A nanobody against bacterial GTP cyclohydrolase I

A leucine on a helix near the C-terminus is the most distinctive residue of this site on bacterial GTP cyclohydrolase I, offering a branched, nonpolar side chain among largely polar neighbours. The binder is a nanobody, altered here by a few swaps at a time. Every structure described below, and every effect on binding, is predicted by computation and has not been measured.

The target sequence, which may be one domain of the enzyme, is: MIVLRGIRFESHCEHHMAPIIGQAWVAYVPSGRVVGISKLARVVEVYAKRLQIQEKMTAQIANSINYVLNPQGVAVIIKASHHCMTTRGVHKPDSDLVTSCMLGCFRDNPLTRQEFLSMAL

The starting nanobody sequence is: EVQLVESGGGLVQPGGSLTLSCAASGFISSNYANAWYRQAPGKKRELVAGILPSGRTLYMDSVKGRFTISRDNAKNSVYLQMNSLRAEDTAVYYCAAIRLTRSSIDYWGQGTLVTVSS

Co-folded model of the target and the binder:
Amino acid sequence: MIVLRGIRFESHCEHHMAPIIGQAWVAYVPSGRVVGISKLARVVEVYAKRLQIQEKMTAQIANSINYVLNPQGVAVIIKASHHCMTTRGVHKPDSDLVTSCMLGCFRDNPLTRQEFLSMAL
Amino acid sequence: EVQLVESGGGLVQPGGSLTLSCAASGFISSNYANAWYRQAPGKKRELVAGILPSGRTLYMDSVKGRFTISRDNAKNSVYLQMNSLRAEDTAVYYCAAIRLTRSSIDYWGQGTLVTVSS
């Protein structure tokens, strides 16, 4: 499997326009086509440069890789903090949201999924 | 051609222990993961424990802390140590081999029966 770990990104919440700041782990198992690691990072950046919902962003990245490369499987994990714009809100600096999207062998094979999770979490 | 042969099943009392063995005949490359599945009468076959090519293990929740999967690559063998056995562990146990690139099991053993009763 090919894994690009800890891709940093900045995005903004679709509902509040507050920053979403985090990292992405992106993996795929090729079926023939392989891309350079800069293209995987670029896919993350393309979707991060929009107003986003973190779960939607996670799925968009995974489905995009799946469509373009037609791999045996794709896995994406995003860990991000969501920043409120209000200075009067309760601050929870150590909390982040974790979302995942698992396709193909990552979805169907628990052993493949566990191998990827051990690298990301 | 790979064949997987399980052994070590039998009758055991609740609280007892058994060790299951799985010998692979033929060549299995180092990129295979190994697993134990079980099937109780009238139930679906379910994953019990797995061991990855890296040596990392996983377990179903009901067996965590009681069962231990291990592998000896030199002997081409996989083991399941089962401790603190319960009646609910009664099933046919199957050894399996799968590549991490696959969505389905590449090889199954024929199974070995484990019966836990007083």

Residues are numbered sequentially along each chain, without an antibody numbering scheme. The leucine is target L111, and it shares its helical stretch with P110, T112, Q114, E115 and S118. The site also includes helical C105, strand residues V29 and Q72, and loop residues M1 and N109. Each candidate is built from and compared with the parent, the best design so far. The first parent is the starting nanobody, which cannot be placed on the target with confidence.

The first candidate combines Y32W in CDR1 with I98Q and L100R in CDR3, and it ranks better. The nanobody now has a defined position. Its Q98 hydrogen-bonds to target N109 and T112 while resting against L111, and its R100 forms a salt bridge with target E115. The old hydrocarbon side chains can supply neither polar interaction, which plausibly explains the gain. Binder W32 makes no consistent contact, although the credit cannot be divided among simultaneous swaps. All three are carried forward.

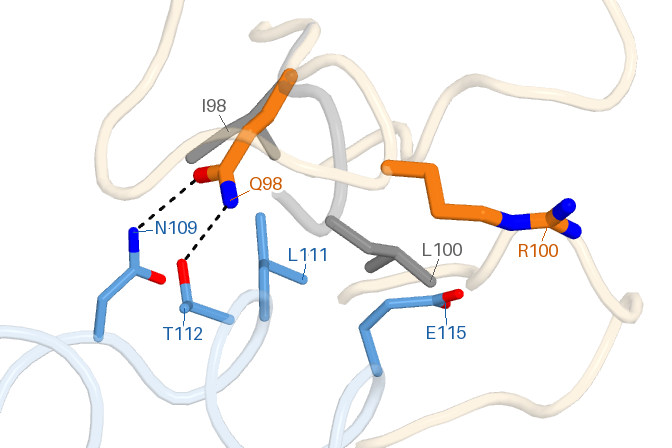
Binder swaps L100R and I98Q near target N109, L111, T112 and E115, with the old binder laid onto the new pose, old side chains in gray, new ones in orange and target residues in blue. Throughout, dashed lines are the polar contacts of just the one model drawn; a bond that most other predictions lack is treated as absent in the text.

With L52Q in CDR2 and R100K and S104I in CDR3, the next candidate ranks worse. In the parent, L52 lies against target L111 and Q114, R100 pairs with E115, and S104 only grazes N109. The variant has no reliable binding geometry. Glutamine may be a poorer neighbour for the target leucine, and lysine keeps arginine's charge without its broad hydrogen-bonding group, but neither effect is isolated. The parent stays.

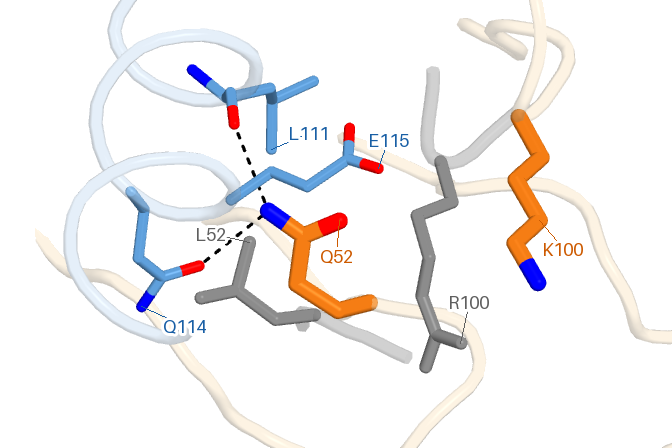
Binder swaps L52Q and R100K with target L111, Q114 and E115.

Pairing Q98L with R100L is predicted to destabilize the complex. Leucines cannot reproduce the hydrogen bonds from binder Q98 to target N109 and T112, or the salt bridge from binder R100 to E115, and the nanobody's placement becomes uncertain. This part of the target appears to need polar partners despite the nearby L111. Both swaps are dropped.

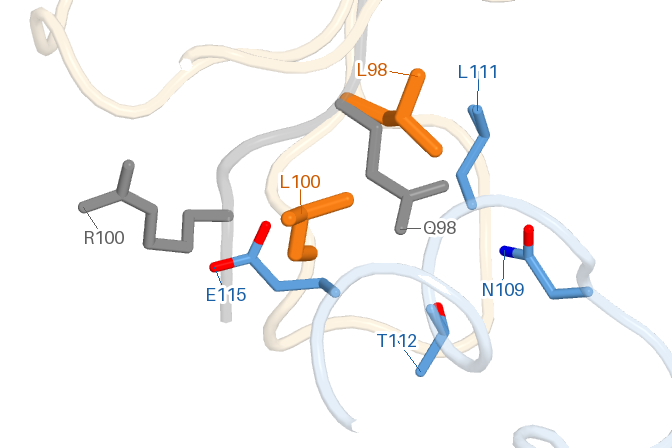
Binder swaps R100L and Q98L, laid onto the parent's pose, with target N109, L111, T112 and E115.

A candidate carrying R100K and S103Y ranks worse and is set aside. The parent's S103 sits against target V29 and C105, hydrogen-bonds to Q72, and reaches N109 through its backbone. A tyrosine ring may be too large for such close surroundings. Because the variant cannot be positioned reliably, and lysine also replaces the arginine facing target E115, crowding remains an inference.

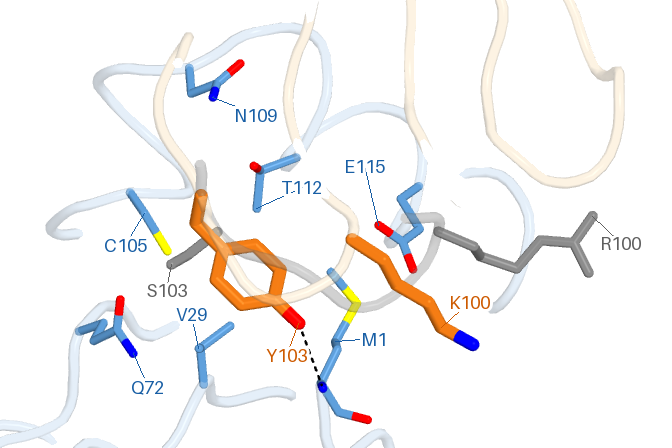
Binder swaps S103Y and R100K with target M1, V29, Q72, C105, N109, T112 and E115.

The single CDR2 swap P53H leaves the ranking essentially unchanged. Histidine forms a hydrogen bond to target E115, which the proline only brushes, but binder L52 loses its packing against target L111. The gain and loss may offset each other, so an added hydrogen bond need not improve a design. The parent keeps P53.

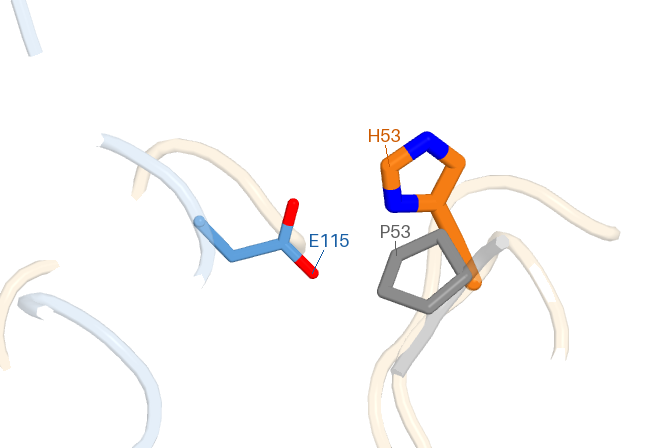
Binder swap P53H beside target E115.

L58R, also alone in CDR2, is predicted to destabilize the complex greatly. Binder L58 rests on target Q114 in the parent, whereas no dependable arrangement emerges with arginine. Here the loss belongs to a single swap, and it suggests that compact nonpolar packing suits this position better than a long, charged side chain. Leucine is retained.

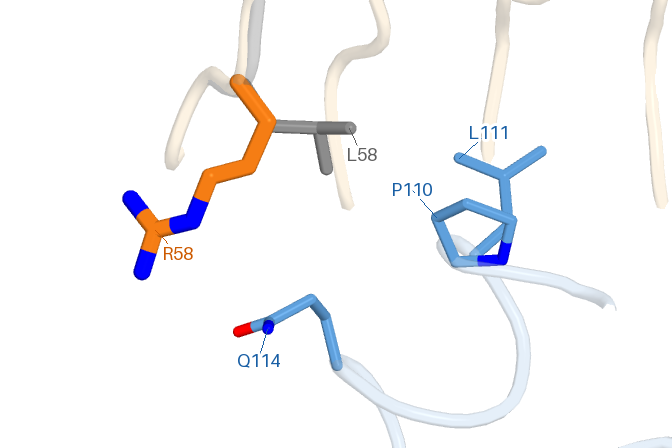
Binder swap L58R, laid onto the parent's pose, with target P110, L111 and Q114.

When Q98F accompanies R100L, the candidate ranks far worse and is discarded. The binder again gives up the polar groups that engage target N109, T112 and E115, and its position is unresolved. This candidate differs from the earlier double-leucine one only at position 98, so the larger penalty points to phenylalanine. Its ring probably adds a poor fit to the loss of hydrogen bonding.

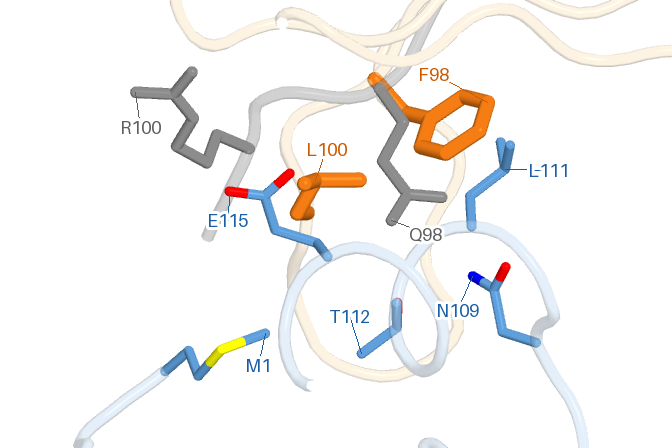
Binder swaps Q98F and R100L, laid onto the parent's pose, with target M1, N109, L111, T112 and E115.

Together, P53S and S103A are predicted to stabilize the complex. Binder S53 hydrogen-bonds to target E115 through both its side chain and its backbone, where proline has neither a hydroxyl nor an amide hydrogen to offer. Binder L52 also gains packing against E115. At position 103, alanine gives up serine's hydrogen bond to target Q72 and its contact with V29, but fits against Q72 and C105 and preserves the backbone bond to N109. The hydroxyl there seems dispensable, although either swap could account for the gain. Both enter the parent.

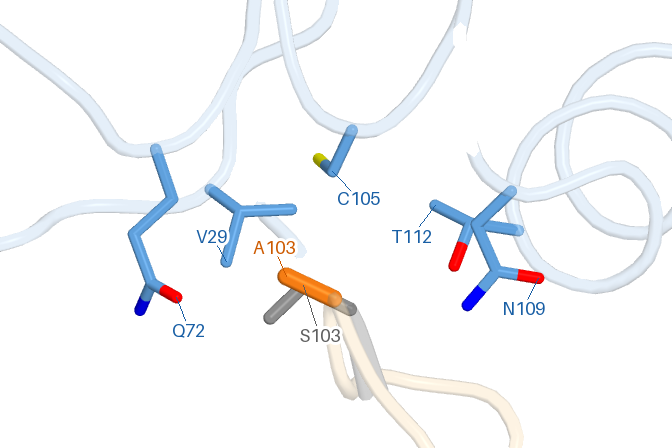
Binder swap S103A with target V29, Q72, C105, N109 and T112.

The CDR3 combination of R100N and I105L ranks far worse. In this parent, R100 lies against target E115 and I105 has only marginal contact with L111. After the swaps, the nanobody has no well-defined placement. Asparagine lacks arginine's reach and charge, which may matter beside a glutamate, while the altered branching at position 105 could disturb the loop. Neither swap is kept.

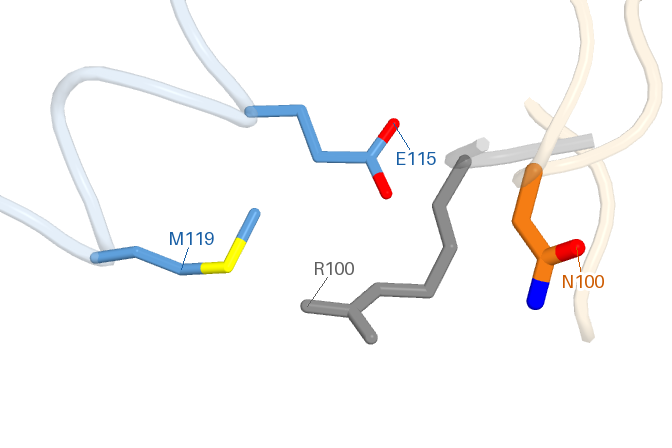
Binder swap R100N with target E115 and M119.

T101G, a lone swap in CDR3, is predicted to stabilize the complex greatly. Glycine keeps threonine's backbone-to-backbone hydrogen bond with target M1 and adds a backbone hydrogen bond to E115. Removing the branched side chain plausibly lets the loop bend or approach the helix more easily. CDR2 adjusts as well: binder L58 gains packing against target P110, while L52 loses its packing against E115 and S53 loses its hydrogen bonds to that glutamate. Those CDR2 bonds thus appear unnecessary once G101 is present. This candidate becomes the parent.

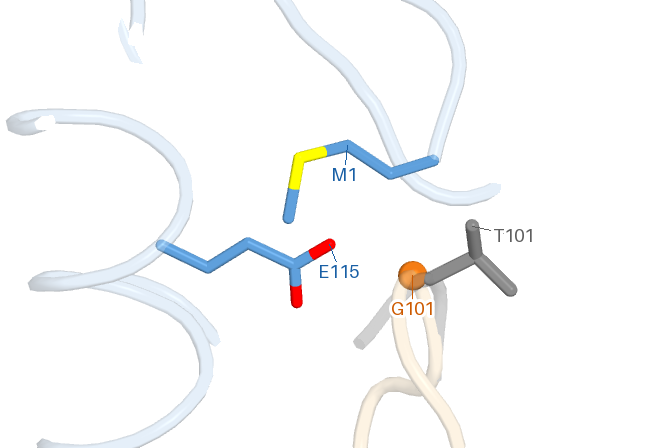
Binder swap T101G with target M1 and E115.

Replacing two glycines, through G50L in CDR2 and G101Y in CDR3, gives a candidate that ranks worse. Both new side chains find partners. L50 meets target P110 and L111, where glycine scarcely reaches L111, and Y101 lies against target M1 while keeping the backbone bond to it. Binder L52 also gains contact with E115, and A103 a backbone bond to T112. However, position 101 loses its bond to target E115, and binder L52 and L58 come away from L111 and P110, respectively. The added bulk seems to displace more useful contacts than it creates, and both glycines stay.

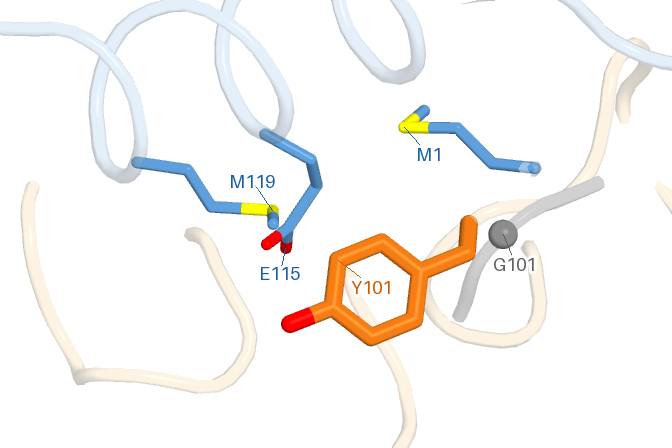
Binder swap G101Y with target M1, E115 and M119.

A large destabilization is predicted for G50P, L58F and A103E together. The parent's A103 nestles among target V29, Q72 and C105, its L58 rests on P110, and its G50 skims L111. The variant yields no trustworthy arrangement to compare with these. Confining a charged glutamate where alanine fits is a likely cost, though proline could distort CDR2 and phenylalanine could crowd target P110. The parent is unchanged.

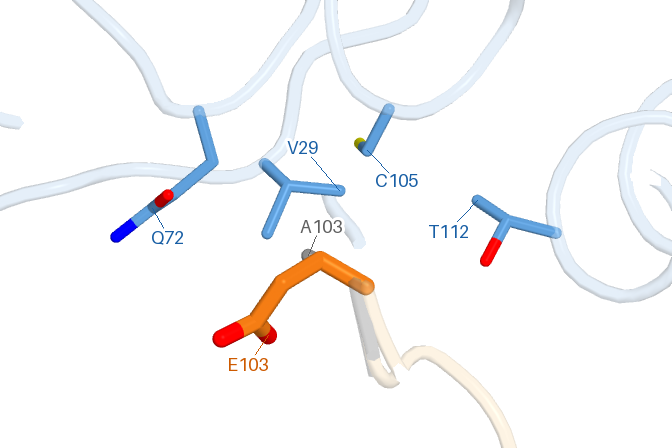
Binder swap A103E with target V29, Q72, C105 and T112.

The candidate bearing W32Y, R100G and G101S ranks far worse. Binder S101 holds the backbone bond with target M1 but lacks the one to E115, as threonine and tyrosine do. G100 makes only glancing contact with target M1 and E115, and the positive charge near that glutamate is gone, although the parent's R100 itself touches it only lightly. Neither aromatic residue at position 32 has a persistent target contact. Binder L52 regains packing against E115 and S53 a hydrogen bond to it, evidently without compensating. None of the swaps is adopted.

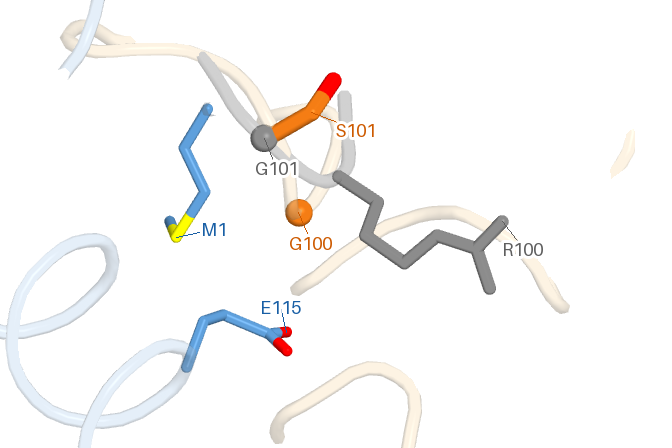
Binder swaps G101S and R100G with target M1 and E115.

Introducing L52H with R100L is predicted to destabilize the complex. Binder position 52 leaves target L111 and Q114 for E115, and L100 packs against E115 more fully than the parent's arginine does. Elsewhere, binder R56 loses its hydrogen bond to target Q114, and A103 its contact with V29. Extra packing around the glutamate appears a poor exchange for these contacts and for arginine's charge, so the parent stands.

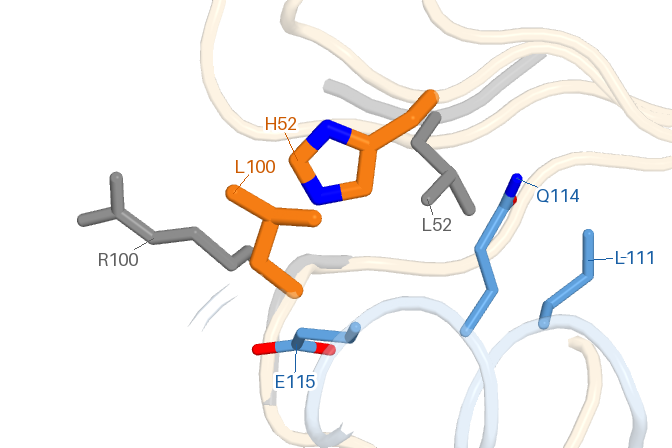
Binder swaps L52H and R100L with target L111, Q114 and E115.

With Q98L, G101S and I105T, all in CDR3, the nanobody ranks far worse. Leucine cannot make glutamine's hydrogen bonds to target N109 and T112, and serine replaces the glycine whose backbone engages M1 and E115. The parent's I105 is peripheral, just reaching target N109 and L111. The first two swaps are therefore the likelier causes, but the variant's placement is too uncertain to confirm this. It is not carried forward.

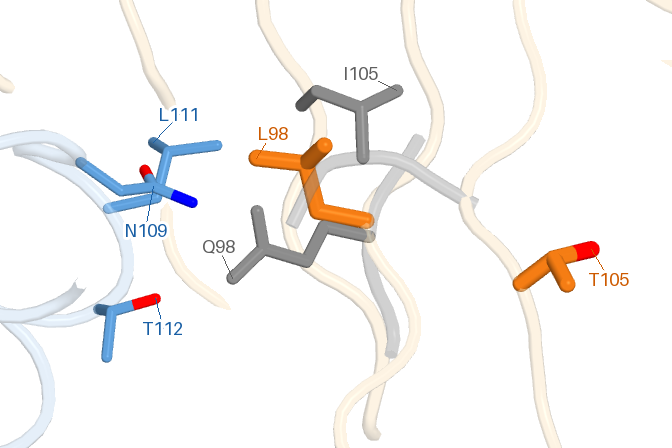
Binder swaps Q98L and I105T, laid onto the parent's pose, with target N109, L111 and T112.

N31I in CDR1 and S54N in CDR2 produce a candidate that ranks better. Neither position contacts the target consistently before or after, so their own contacts do not explain the result. Binder W32, however, now hydrogen-bonds to the backbone of target L111 and lies against Q114 and E115, while binder A35 and L52 lose their packing against L111. One or both swaps may act indirectly by helping the tryptophan settle onto the helix. Both are kept.

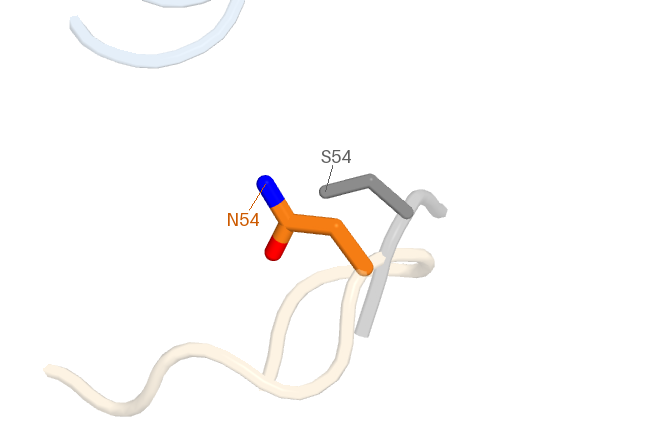
Binder swap S54N, with no target residue close enough to be drawn.

This candidate is the best design overall. It carries N31I, Y32W, P53S, S54N, I98Q, L100R, T101G and S103A, ranks far better than the starting nanobody, and has a confidently predicted interface.

Its sequence is: EVQLVESGGGLVQPGGSLTLSCAASGFISSIWANAWYRQAPGKKRELVAGILSNGRTLYMDSVKGRFTISRDNAKNSVYLQMNSLRAEDTAVYYCAAQRRGRASIDYWGQGTLVTVSS

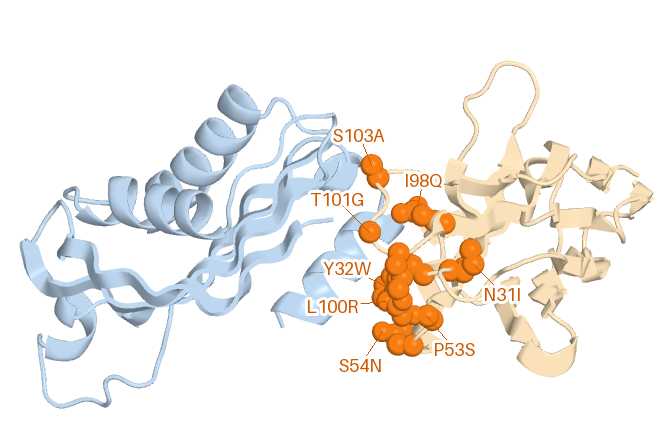
The whole final complex, with the target in pale blue, the binder in pale orange and the side chains that differ from the start as orange spheres.

The predictions favor a binder that covers the nonpolar part of the target helix while hydrogen-bonding to the residues around it. Binder W32, A33 and Q98 cover target L111, with the tryptophan also bonding to its backbone and extending over Q114 and E115. Framework L47 meets target P110, binder L52 and L58 rest on Q114, and R56 hydrogen-bonds to that same glutamine. In CDR3, the Q98 amide engages target N109 and T112. Much of the remainder falls to the binder's backbone, which bonds from G101 to target M1 and E115, from R102 to T112, and from A103 to N109 and T112.

The preferred residues are accordingly glycine at binder position 101, glutamine at 98, a small residue such as alanine at 103, tryptophan at 32 and leucines at 52 and 58. Arginine at 100 also seems worth keeping, since every candidate that replaces it ranks worse, although it is not among the final design's main contacts. Single swaps support only glycine over threonine at 101 and leucine over arginine at 58, and the other preferences are inferred from combinations. With that limit, the predictions favor avoiding hydrophobic replacements at 98, polar ones at 52, a long charged side chain at 58, any side chain at 101, and bulk or charge at 103.